# Shaping an antibody against a molybdopterin synthase sulfur carrier subunit

A glutamate sits between an asparagine and a tyrosine in a loop of our target, the molybdopterin synthase sulfur carrier subunit from the Terrabacteria group. Both the heavy chain (HC) and the light chain (LC) of the starting antibody Fv reach toward it.

Target sequence: MASRILKAVITHEMRPHRPMKIAIKLFAGLRDRAGTGDLSVELPEGATVRDAIEAAQHNAPKKWAAPTSLMAAVNNEYVEFTDTVADGDELALIPPVSGG

Starting design: VH: QVQLQESGGGLVQPRGSLKLSCAASGFTFSSNRMNWVRQAPGKGLEWVARIKKGPDGSATYYADSVRDRFTISRDDSQSMLYLQMNNLKTEDTGIYYCVRPGNPPSPQYWGQGTTLTVSS VL: DIQLTQSPSSLAVSAGEKVTMNCKSSQNLLVFDGFYFLMAWYRQKPGQSPKLLIYWLNNRASGVPDRFTGSGSGTDFTLTISSVQAEDLAVYYCKQSYRVWTFGGGTKLEIK

In silico complex, binder last:
């Protein structure tokens, strides 16, 4: 069981159920590997960018692995994977552009 | 209806201080990063400062032109964004906008601005 | 410390003409972590607050007509208006959003 799932269960007991809806936008080769350029995920309150990426991997039409140098932006601003997301956020996942 | 309403602008002498406010409504303020952007008369846009959400430590970021003189802060219980401006200079003159960042489907909102004039 | 330089600073065209405006970054954004995807364009009509026009290089914001097109890569970015309308009288700003926001100096568009 992932530690993030356990943390969500613990915080859930302390708070009302309010899943967050996050819009995910996948760019470049990541879009092709995932089978879509756009998807939506639902996450518990307190979830991070990393949690959103994992949910996107689960919800995508195709199974895909995140590249090691993936960049994330929330609402057109760079974020770290440990930053939290909020209800209604748009999370862009941007793989490194190949040299060329 | 999302609204951002700036206030607190005015005429201040050089080296003076002033605090700007931005009242936010129509969205969950505590779940959003916030920015200040300014525009000198007849000039372009200049980003001033950003503040992250409380769960992200309310971390602050500043343009080099204002670092150590300006302080961005927030009060999530009142849905207020602030900009404390100290040691003001004539080049700080301009319209100051409160900005909620976003892209569709999360729309971006700008206030109407409040005007600061720094003049002797 | 990324700087954005817009050109031309101003131009005047007749309604129906095609307009292209340029935004050049001081650094190659592809080399700098694929940054160009965070390029945006804003329109500021006289007396109004800026409004987001194009986000993530080439996506139109809600309600923006398809005559507006964003493009570019590397250090060179463009905004194109395929058939200028009288209502397009404004100053246009490019912006990059990697870590901090940086705006270009603006291109003023006038209609003859």
């Amino acid at each position: 069981m992932a530690s993030r799932i356990l943390k969500a269960v613990i915080t859930h007991e302390m708070r009302p159920h309010r899943p967050m809806k996050i819009a995910i936008k996948l760019f470049a080769g990541l879009r092709d590997r995932a089978g879509t350029g756009d998807l939506s995920v639902e996450l518990p309150e307190g979830a991070t960018v990393r949690d959103a990426i994992e949910a996107a991997q689960h919800n995508a039409p195709k199974k895909w692995a995140a590249p090691t140098s993936l960049m994330a932006a929330v609402n057109n601003e760079y974020v770290e994977f440990t930053d939290t997301v909020a209800d209604g956020d748009e999370l862009a996942l941007i793989p490194p552009v190949s040299g060329g | 209806q999302v609204q951002l309403q700036e206030s607190g602008g005015g005429l201040v002498q050089p080296r003076g201080s002033l605090k700007l406010s931005c009242a936010a409504s129509g969205f969950t303020f505590s779940s959003n990063r916030m920015n200040w952007v300014r525009q000198a008369p007849g000039k372009g846009l200049e980003w001033v400062a950003r503040i992250k959400k409380g769960p992200d430590g309310s971390a602050t970021y500043y343009a080099d032109s204002v670092r150590d003189r300006f302080t961005i802060s927030r009060d999530d219980s009142q849905s207020m964004l602030y900009l404390q401006m100290n040691n003001l200079k004539t080049e700080d003159t301009g319209i100051y906008y409160c900005v909620r960042p976003g892209n569709p489907p999360s729309p971006q909102y700008w206030g109407q601005g409040t005007t600061l004039t720094v003049s002797s | 410390d990324i700087q954005l330089t817009q050109s031309p600073s101003s131009l005047a065209v007749s309604a129906g003409e095609k307009v292209t405006m340029n935004c050049k970054s001081s650094q190659n954004l592809l080399v700098f972590d694929g940054f160009y995807f965070l390029m945006a364009w804003y329109r500021q009509k006289p007396g109004q607050s800026p409004k987001l026009l194009i986000y993530w290089l080439n996506n139109r914001a809600s309600g923006v007509p398809d005559r507006f097109t964003g493009s570019g890569s590397g250090t060179d970015f463009t905004l194109t208006i395929s058939s200028v309308q009288a209502e397009d009288l404004a100053v246009y700003y490019c912006k990059q959003s990697y870590r901090v926001w940086t705006f270009g100096g603006g291109t003023k568009l006038e209609i003859k």

All structures and outcomes here come from computation, with nothing measured at the bench. Numbering is sequential along each chain, and residues without an HC or LC label belong to the target.

The glutamate, E77, initially forms salt bridges with HC R33 and HC R50 and accepts hydrogen bonds from HC N35 and LC W101. The HC also engages D83 and T84, while LC side chains cover the largely nonpolar F27, M71, Y78, A92 and I94. Each candidate is built from, and compared with, the working design, meaning the best so far.

## HC S31→T

HC S31, in CDR-H1, only grazes A86. Replacing it with threonine makes little difference in silico, and serine stays. The threonine finds no lasting contact, so its extra methyl group probably has little to act on.

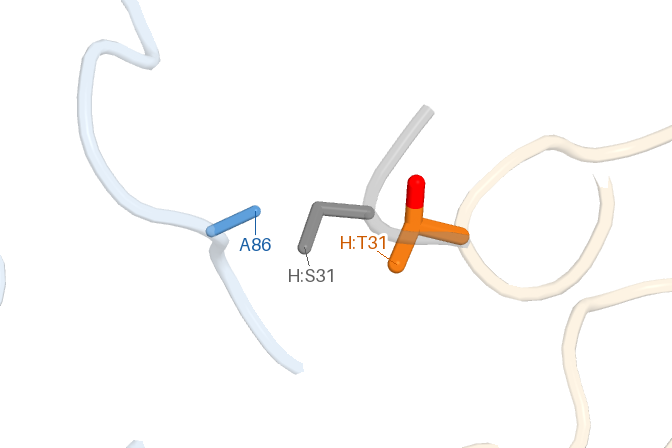
HC S31→T near target A86, with the old side chain gray, the new one orange and the target residue blue. The close-ups each come from a single predicted structure, whose polar contacts are dashed; the discussion ignores those that don't recur across predictions.

## HC R50→P

In CDR-H2, HC R50 pairs its positive charge with E77. Proline here is expected to hurt severely and is rejected. The candidate cannot be placed reliably on the target. Loss of the salt bridge is a likely cause, although proline may also distort the backbone supporting the loop.

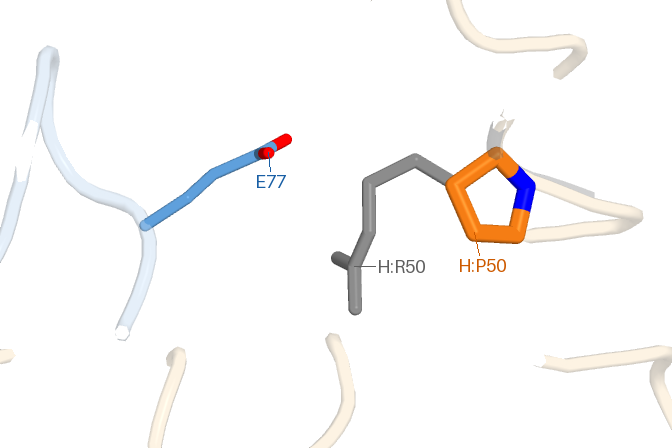
HC R50→P and target E77, with the candidate laid onto the earlier design's pose.

## LC R99→E

LC R99, in CDR-L3, lies against the ring of Y78. The glutamate candidate underperforms in silico, so arginine remains. Its position on the target is uncertain, but a reasonable inference is that reversing the charge suits this acidic surface poorly.

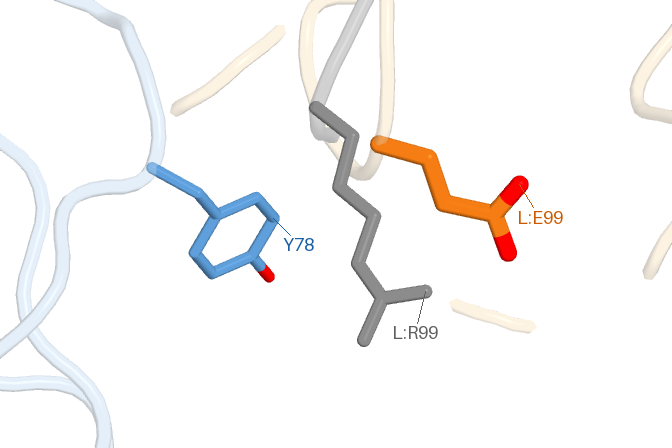
LC R99→E beside target Y78.

## LC N59→D

LC N59, in CDR-L2, has no consistent partner on the target. With aspartate there, the candidate outperforms the start in silico and becomes the working design.

The aspartate makes no steady contact in this model either. Elsewhere, LC W56 gains packing against N75 and a hydrogen bond to E90, and the backbone of LC F37 bonds to N76. The benefit may be indirect, arising from how the neighboring loops settle.

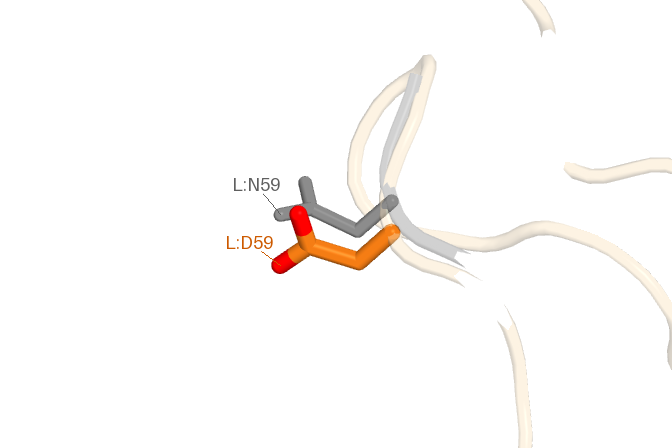
LC N59→D, with the old binder laid onto the new pose and no target residue near enough to draw.

## LC F37→Y

LC F37, in CDR-L1, rests its ring on F27 while its backbone bonds to N76. Tyrosine performs about equally in silico and is not adopted. The backbone bond disappears but the F27 packing survives, suggesting that the shared ring matters more than the added hydroxyl.

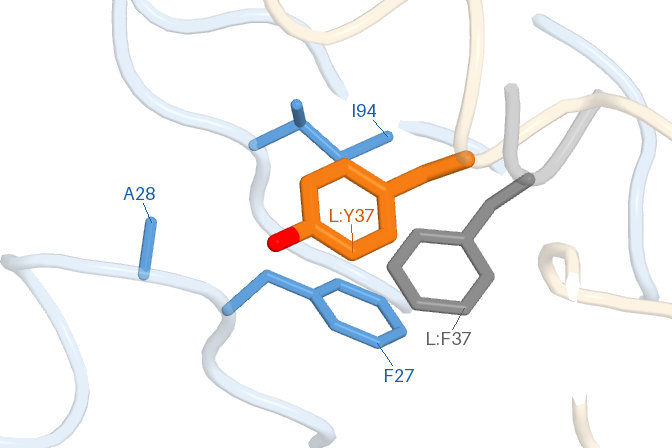
LC F37→Y with target F27, A28 and I94.

## LC F35→S, LC W56→V and LC Y98→R

These replacements remove an aromatic ring from each LC binding loop. LC F35 brushes M71 and I94, and LC Y98 lies against M71 and Y78. LC W56 covers A73, N75, N76, E90 and A92, also hydrogen bonding to E90. The combination is expected to hurt and is set aside.

The serine loses touch with the target, the valine only skims N76, and the arginine scarcely reaches Y78. LC F37 and LC L38 also lose their packing. Reduced coverage of the target plausibly explains the decline, though no single replacement can be blamed.

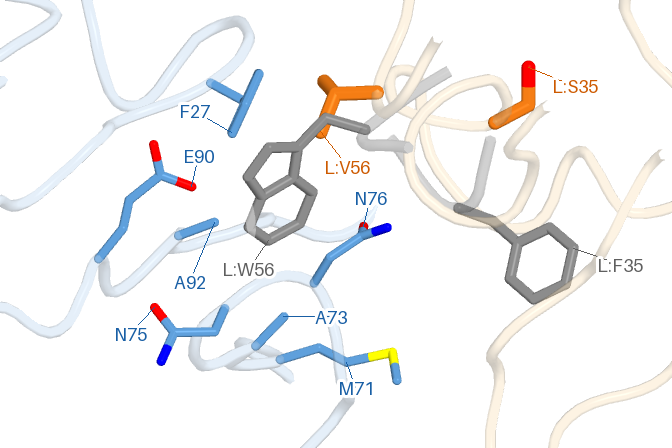
LC W56→V and LC F35→S with target F27, M71, A73, N75, N76, E90 and A92.

## LC L38→N

LC L38, in CDR-L1, makes a nonpolar contact with M71. Asparagine, similar in size but polar, is expected to be neutral, and leucine is kept.

The new side chain only brushes N76 and Y78. LC F37 and LC Y55 lose contacts, while hydrogen bonds form from HC N35 to E77 and from HC N103 to E90, and LC W56 reaches I94. These gains and losses may cancel.

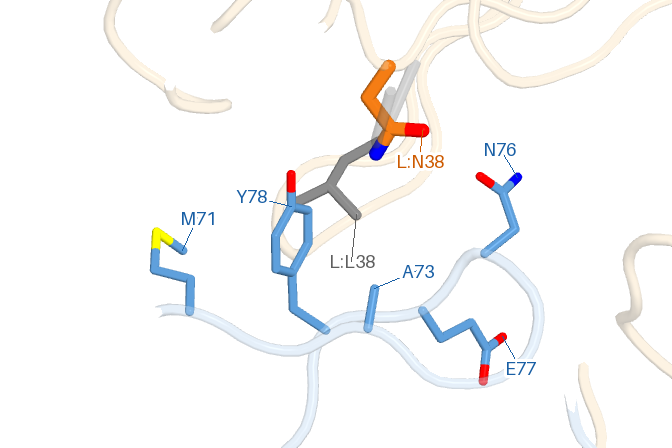
LC L38→N among target M71, A73, N76, E77 and Y78.

## HC N103→Y

HC N103, in CDR-H3, nestles against N75 and hydrogen bonds to it. The tyrosine candidate underperforms badly in silico and is discarded. No dependable arrangement of the complex emerges. A bulky ring probably cannot reproduce the close polar fit of the small amide.

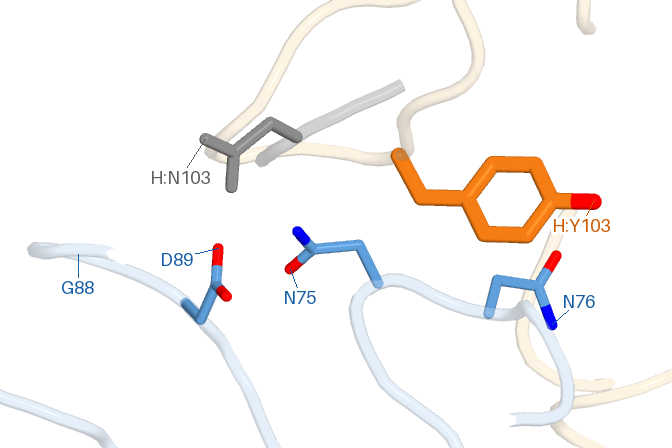
HC N103→Y laid onto the earlier design's pose, with target N75, N76, G88 and D89.

## HC P104→T

The next residue of CDR-H3, HC P104, also leans on N75. Threonine is expected to help, and it joins LC D59 in the working design.

HC T104 hydrogen bonds to E90. Further bonds link HC N35 to E77, the HC G102 backbone to N76, and HC N103 to the G88 backbone. Proline has no hydrogen to donate to a carboxylate, whereas threonine offers both a hydroxyl and a backbone NH. That chemistry, with a less constrained backbone, likely lets the loop fit better.

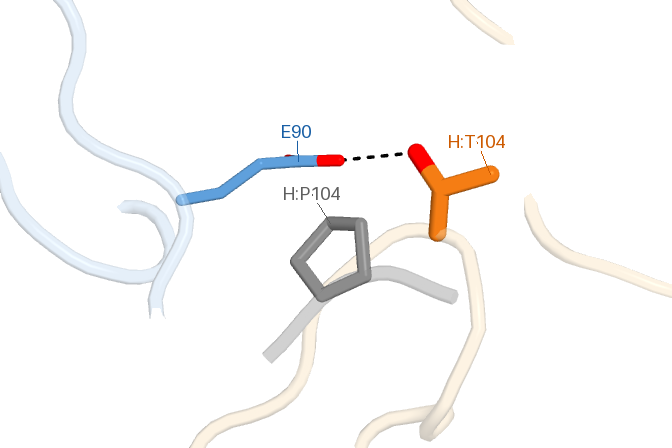
HC P104→T and target E90, with the old binder laid onto the new pose.

## LC F32→M, LC F37→R and LC Y98→W

In CDR-L1, LC F32 contacts M71, and LC F37 now covers F27 and I94. LC Y98 spans M71 and Y78. In silico, the triple replacement underperforms by a wide margin, leaving the working design unchanged.

The methionine has no stable partner, the arginine still lies on F27 and I94, and the tryptophan keeps only Y78. LC F35 picks up M71, but the HC G102 bond to N76 is lost. Placing a charge on nonpolar residues may be costly, although its effect cannot be separated from the others.

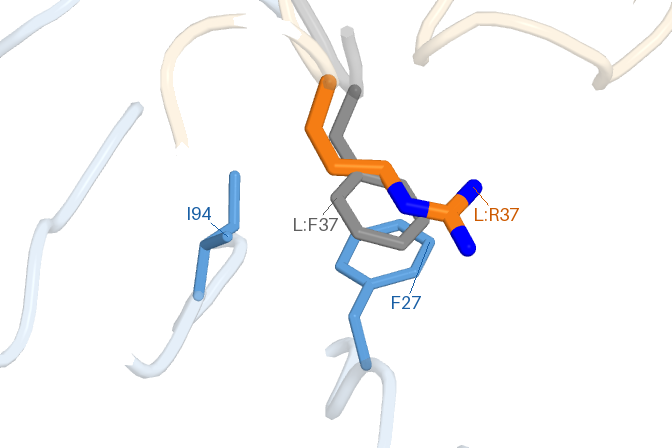
LC F37→R against target F27 and I94.

## LC D33→L

LC D33, in CDR-L1, touches V97 near the target's C terminus. Leucine is expected to hurt, so aspartate is retained.

The leucine reaches P95 as well as V97. In CDR-H3, however, HC G102 loses its bond to N76, and HC N103 loses its bond to N75 and its packing with E90. An attractive local contact apparently comes at the expense of the fit elsewhere.

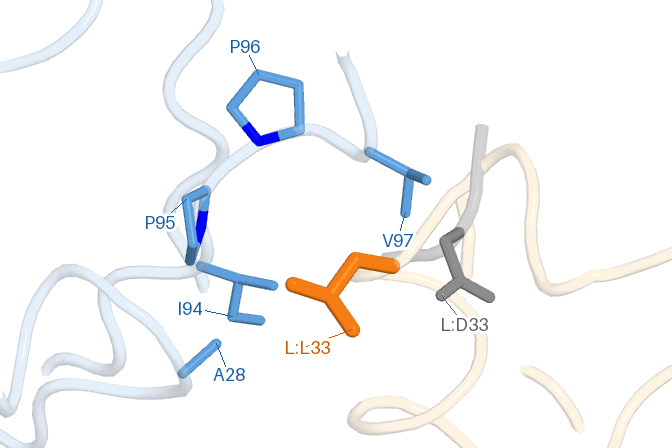
LC D33→L with target A28, I94, P95, P96 and V97.

## HC R33→V, HC D56→F and LC F32→R

At this stage HC R33, in CDR-H1, only skirts V74, E77, V79, D83 and T84. HC D56, in CDR-H2, bonds to the side chain and backbone of T84 despite lying near the like-charged D83. LC F32 rests on M71. Together the replacements are expected to hurt greatly, and none is kept.

None of the new side chains holds a contact. The HC K53 bond to the T84 side chain goes too, as do CDR-H3 bonds to N76 and G88. Any relief of charge repulsion seems outweighed by these shared losses.

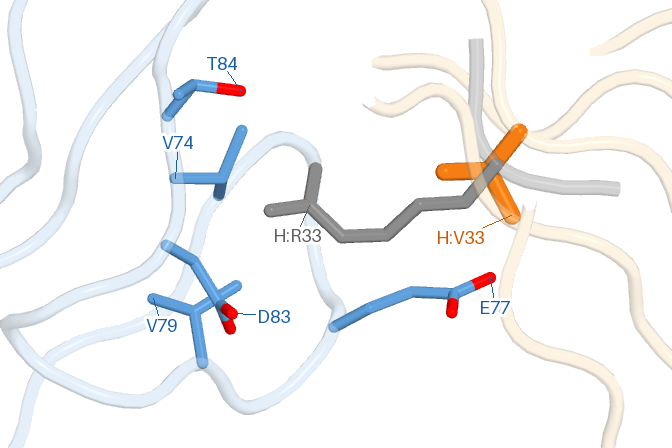
HC R33→V with target V74, E77, V79, D83 and T84.

## LC Y55→F

LC Y55 is a framework residue that sits against N76. Phenylalanine, which lacks only the hydroxyl, underperforms in silico and is dropped. Its ring makes just a glancing contact with N76, and the HC G102 backbone bond to that residue disappears. The hydroxyl may help hold N76 where CDR-H3 can meet it.

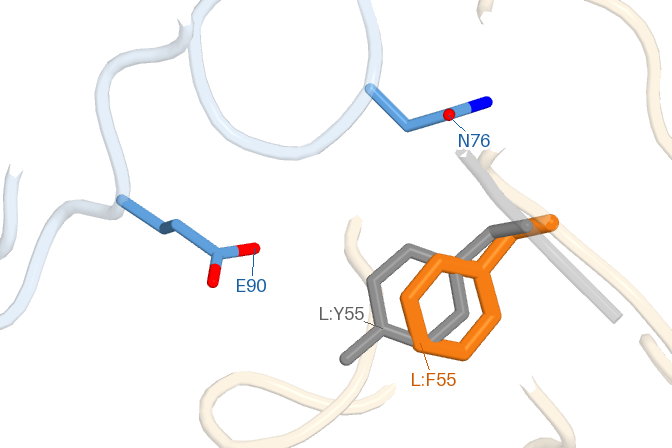
LC Y55→F near target N76 and E90.

## HC S31→T in the current background

HC S31 still only grazes A86, now in a design carrying LC D59 and HC T104. Threonine leaves performance in silico essentially level, and serine stays. This time the threonine does pack against A86, but so small a peripheral contact seems to add little.

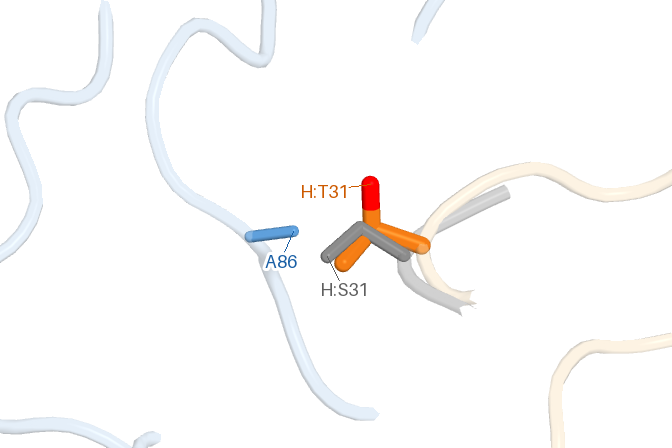
HC S31→T beside target A86.

## HC P101→H, HC N103→V and LC D59→E

HC P101, in CDR-H3, rests against E77. HC N103 contacts N75 and E90, with hydrogen bonds to N75 and the G88 backbone. LC D59 by now forms a salt bridge with K25. This candidate heavily underperforms the working design in silico and is not carried forward.

The histidine bonds to E77 and to the backbone of V74 and N75, while the valine keeps only packing with N75. The glutamate preserves the K25 bridge but approaches the negative E90. HC N35 and HC G102 lose their bonds to E77 and N76. Collectively, the new bonds appear unable to repay the disrupted network and added repulsion.

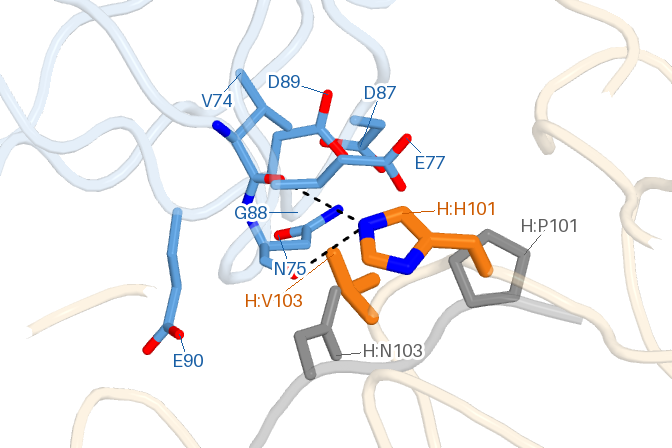
HC N103→V and HC P101→H, with the old binder laid onto the new pose, among target V74, N75, E77, G88 and E90.

## HC K52→Y, HC D56→L and LC D59→W

Here charged residues give way to bulky neutral ones. HC K52, in CDR-H2, forms a salt bridge with D83, HC D56 bonds to T84, and LC D59 pairs with K25. The set is expected to hurt substantially, so the working design stands. With no trustworthy placement of the candidate, the new contacts are unknown. Removing complementary charges and hydrogen bonds together is a plausible cause.

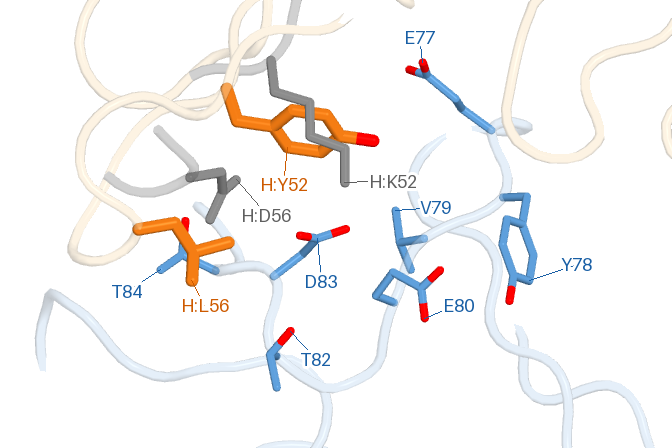
HC D56→L and HC K52→Y with target E77, Y78, V79, E80, T82, D83 and T84.

## HC P55→A, LC F37→Y and LC Y98→G

HC P55, in CDR-H2, sits against T84. LC F37 covers F27 and I94, and LC Y98 contacts M71 and Y78. The candidate outperforms the working design in silico, and all three replacements are adopted.

The alanine keeps the T84 contact, but the tyrosine only brushes F27 and I94, and the glycine hardly meets Y78. LC W56 gains I94 while losing K25 and its bond to E90, and LC L38 loses I94. These contacts do not explain the gain. Greater loop freedom is one possibility, but no replacement can take individual credit, and LC F37→Y alone was neutral in an earlier background.

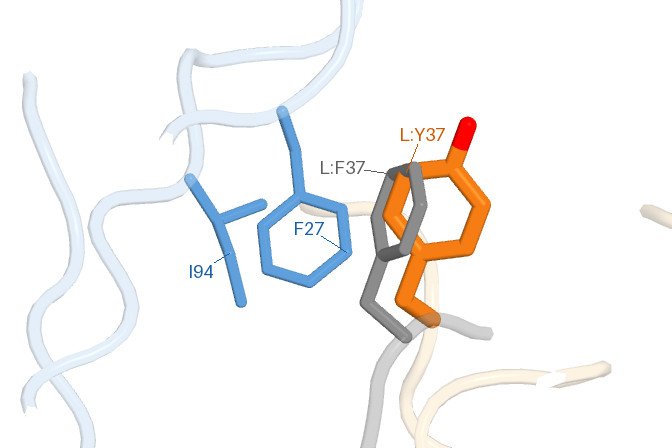
LC F37→Y beside target F27 and I94.

## The combined replacements

The best design overall carries HC P55→A, HC P104→T, LC F37→Y, LC N59→D and LC Y98→G. It far outperforms the start in silico, and its interface is predicted with confidence.

Final design: VH: QVQLQESGGGLVQPRGSLKLSCAASGFTFSSNRMNWVRQAPGKGLEWVARIKKGADGSATYYADSVRDRFTISRDDSQSMLYLQMNNLKTEDTGIYYCVRPGNTPSPQYWGQGTTLTVSS VL: DIQLTQSPSSLAVSAGEKVTMNCKSSQNLLVFDGFYYLMAWYRQKPGQSPKLLIYWLNDRASGVPDRFTGSGSGTDFTLTISSVQAEDLAVYYCKQSGRVWTFGGGTKLEIK

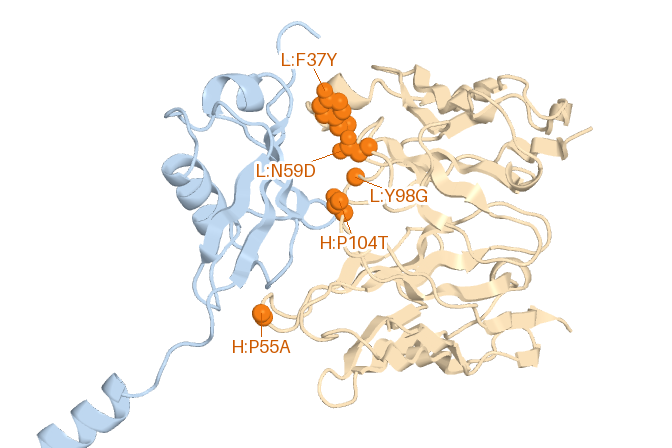
The whole final complex, with the target pale blue, the binder pale orange and side chains that differ from the start as orange spheres.

## What this target wants from a binder

The predictions favor positive charges facing E77 and D83, supplied by HC R50, HC R33 and HC K52. Around them, they favor polar partners, with HC N35 bonding to E77, and HC K53 and HC D56 to T84.

Along N75, N76, G88 and E90, the preference is for compact hydrogen-bonding groups: the HC G102 backbone, the HC N103 amide and the HC T104 hydroxyl. The favored LC presents tyrosine at LC 55 to N76, a broad tryptophan at LC 56 to F27, A73, A92 and I94, and aspartate at LC 59 to K25. There is more latitude at HC 31 and LC 38, LC 37 accepts phenylalanine or tyrosine, and LC 98 needs no ring in the final combination.

The predictions argue against proline at HC 50, a bulky ring at HC 103, glutamate at LC 99, leucine at LC 33, and stripping several charged or aromatic contacts at once. Above all, they favor keeping the CDR-H3 hydrogen bonds intact over gaining a new contact at their expense.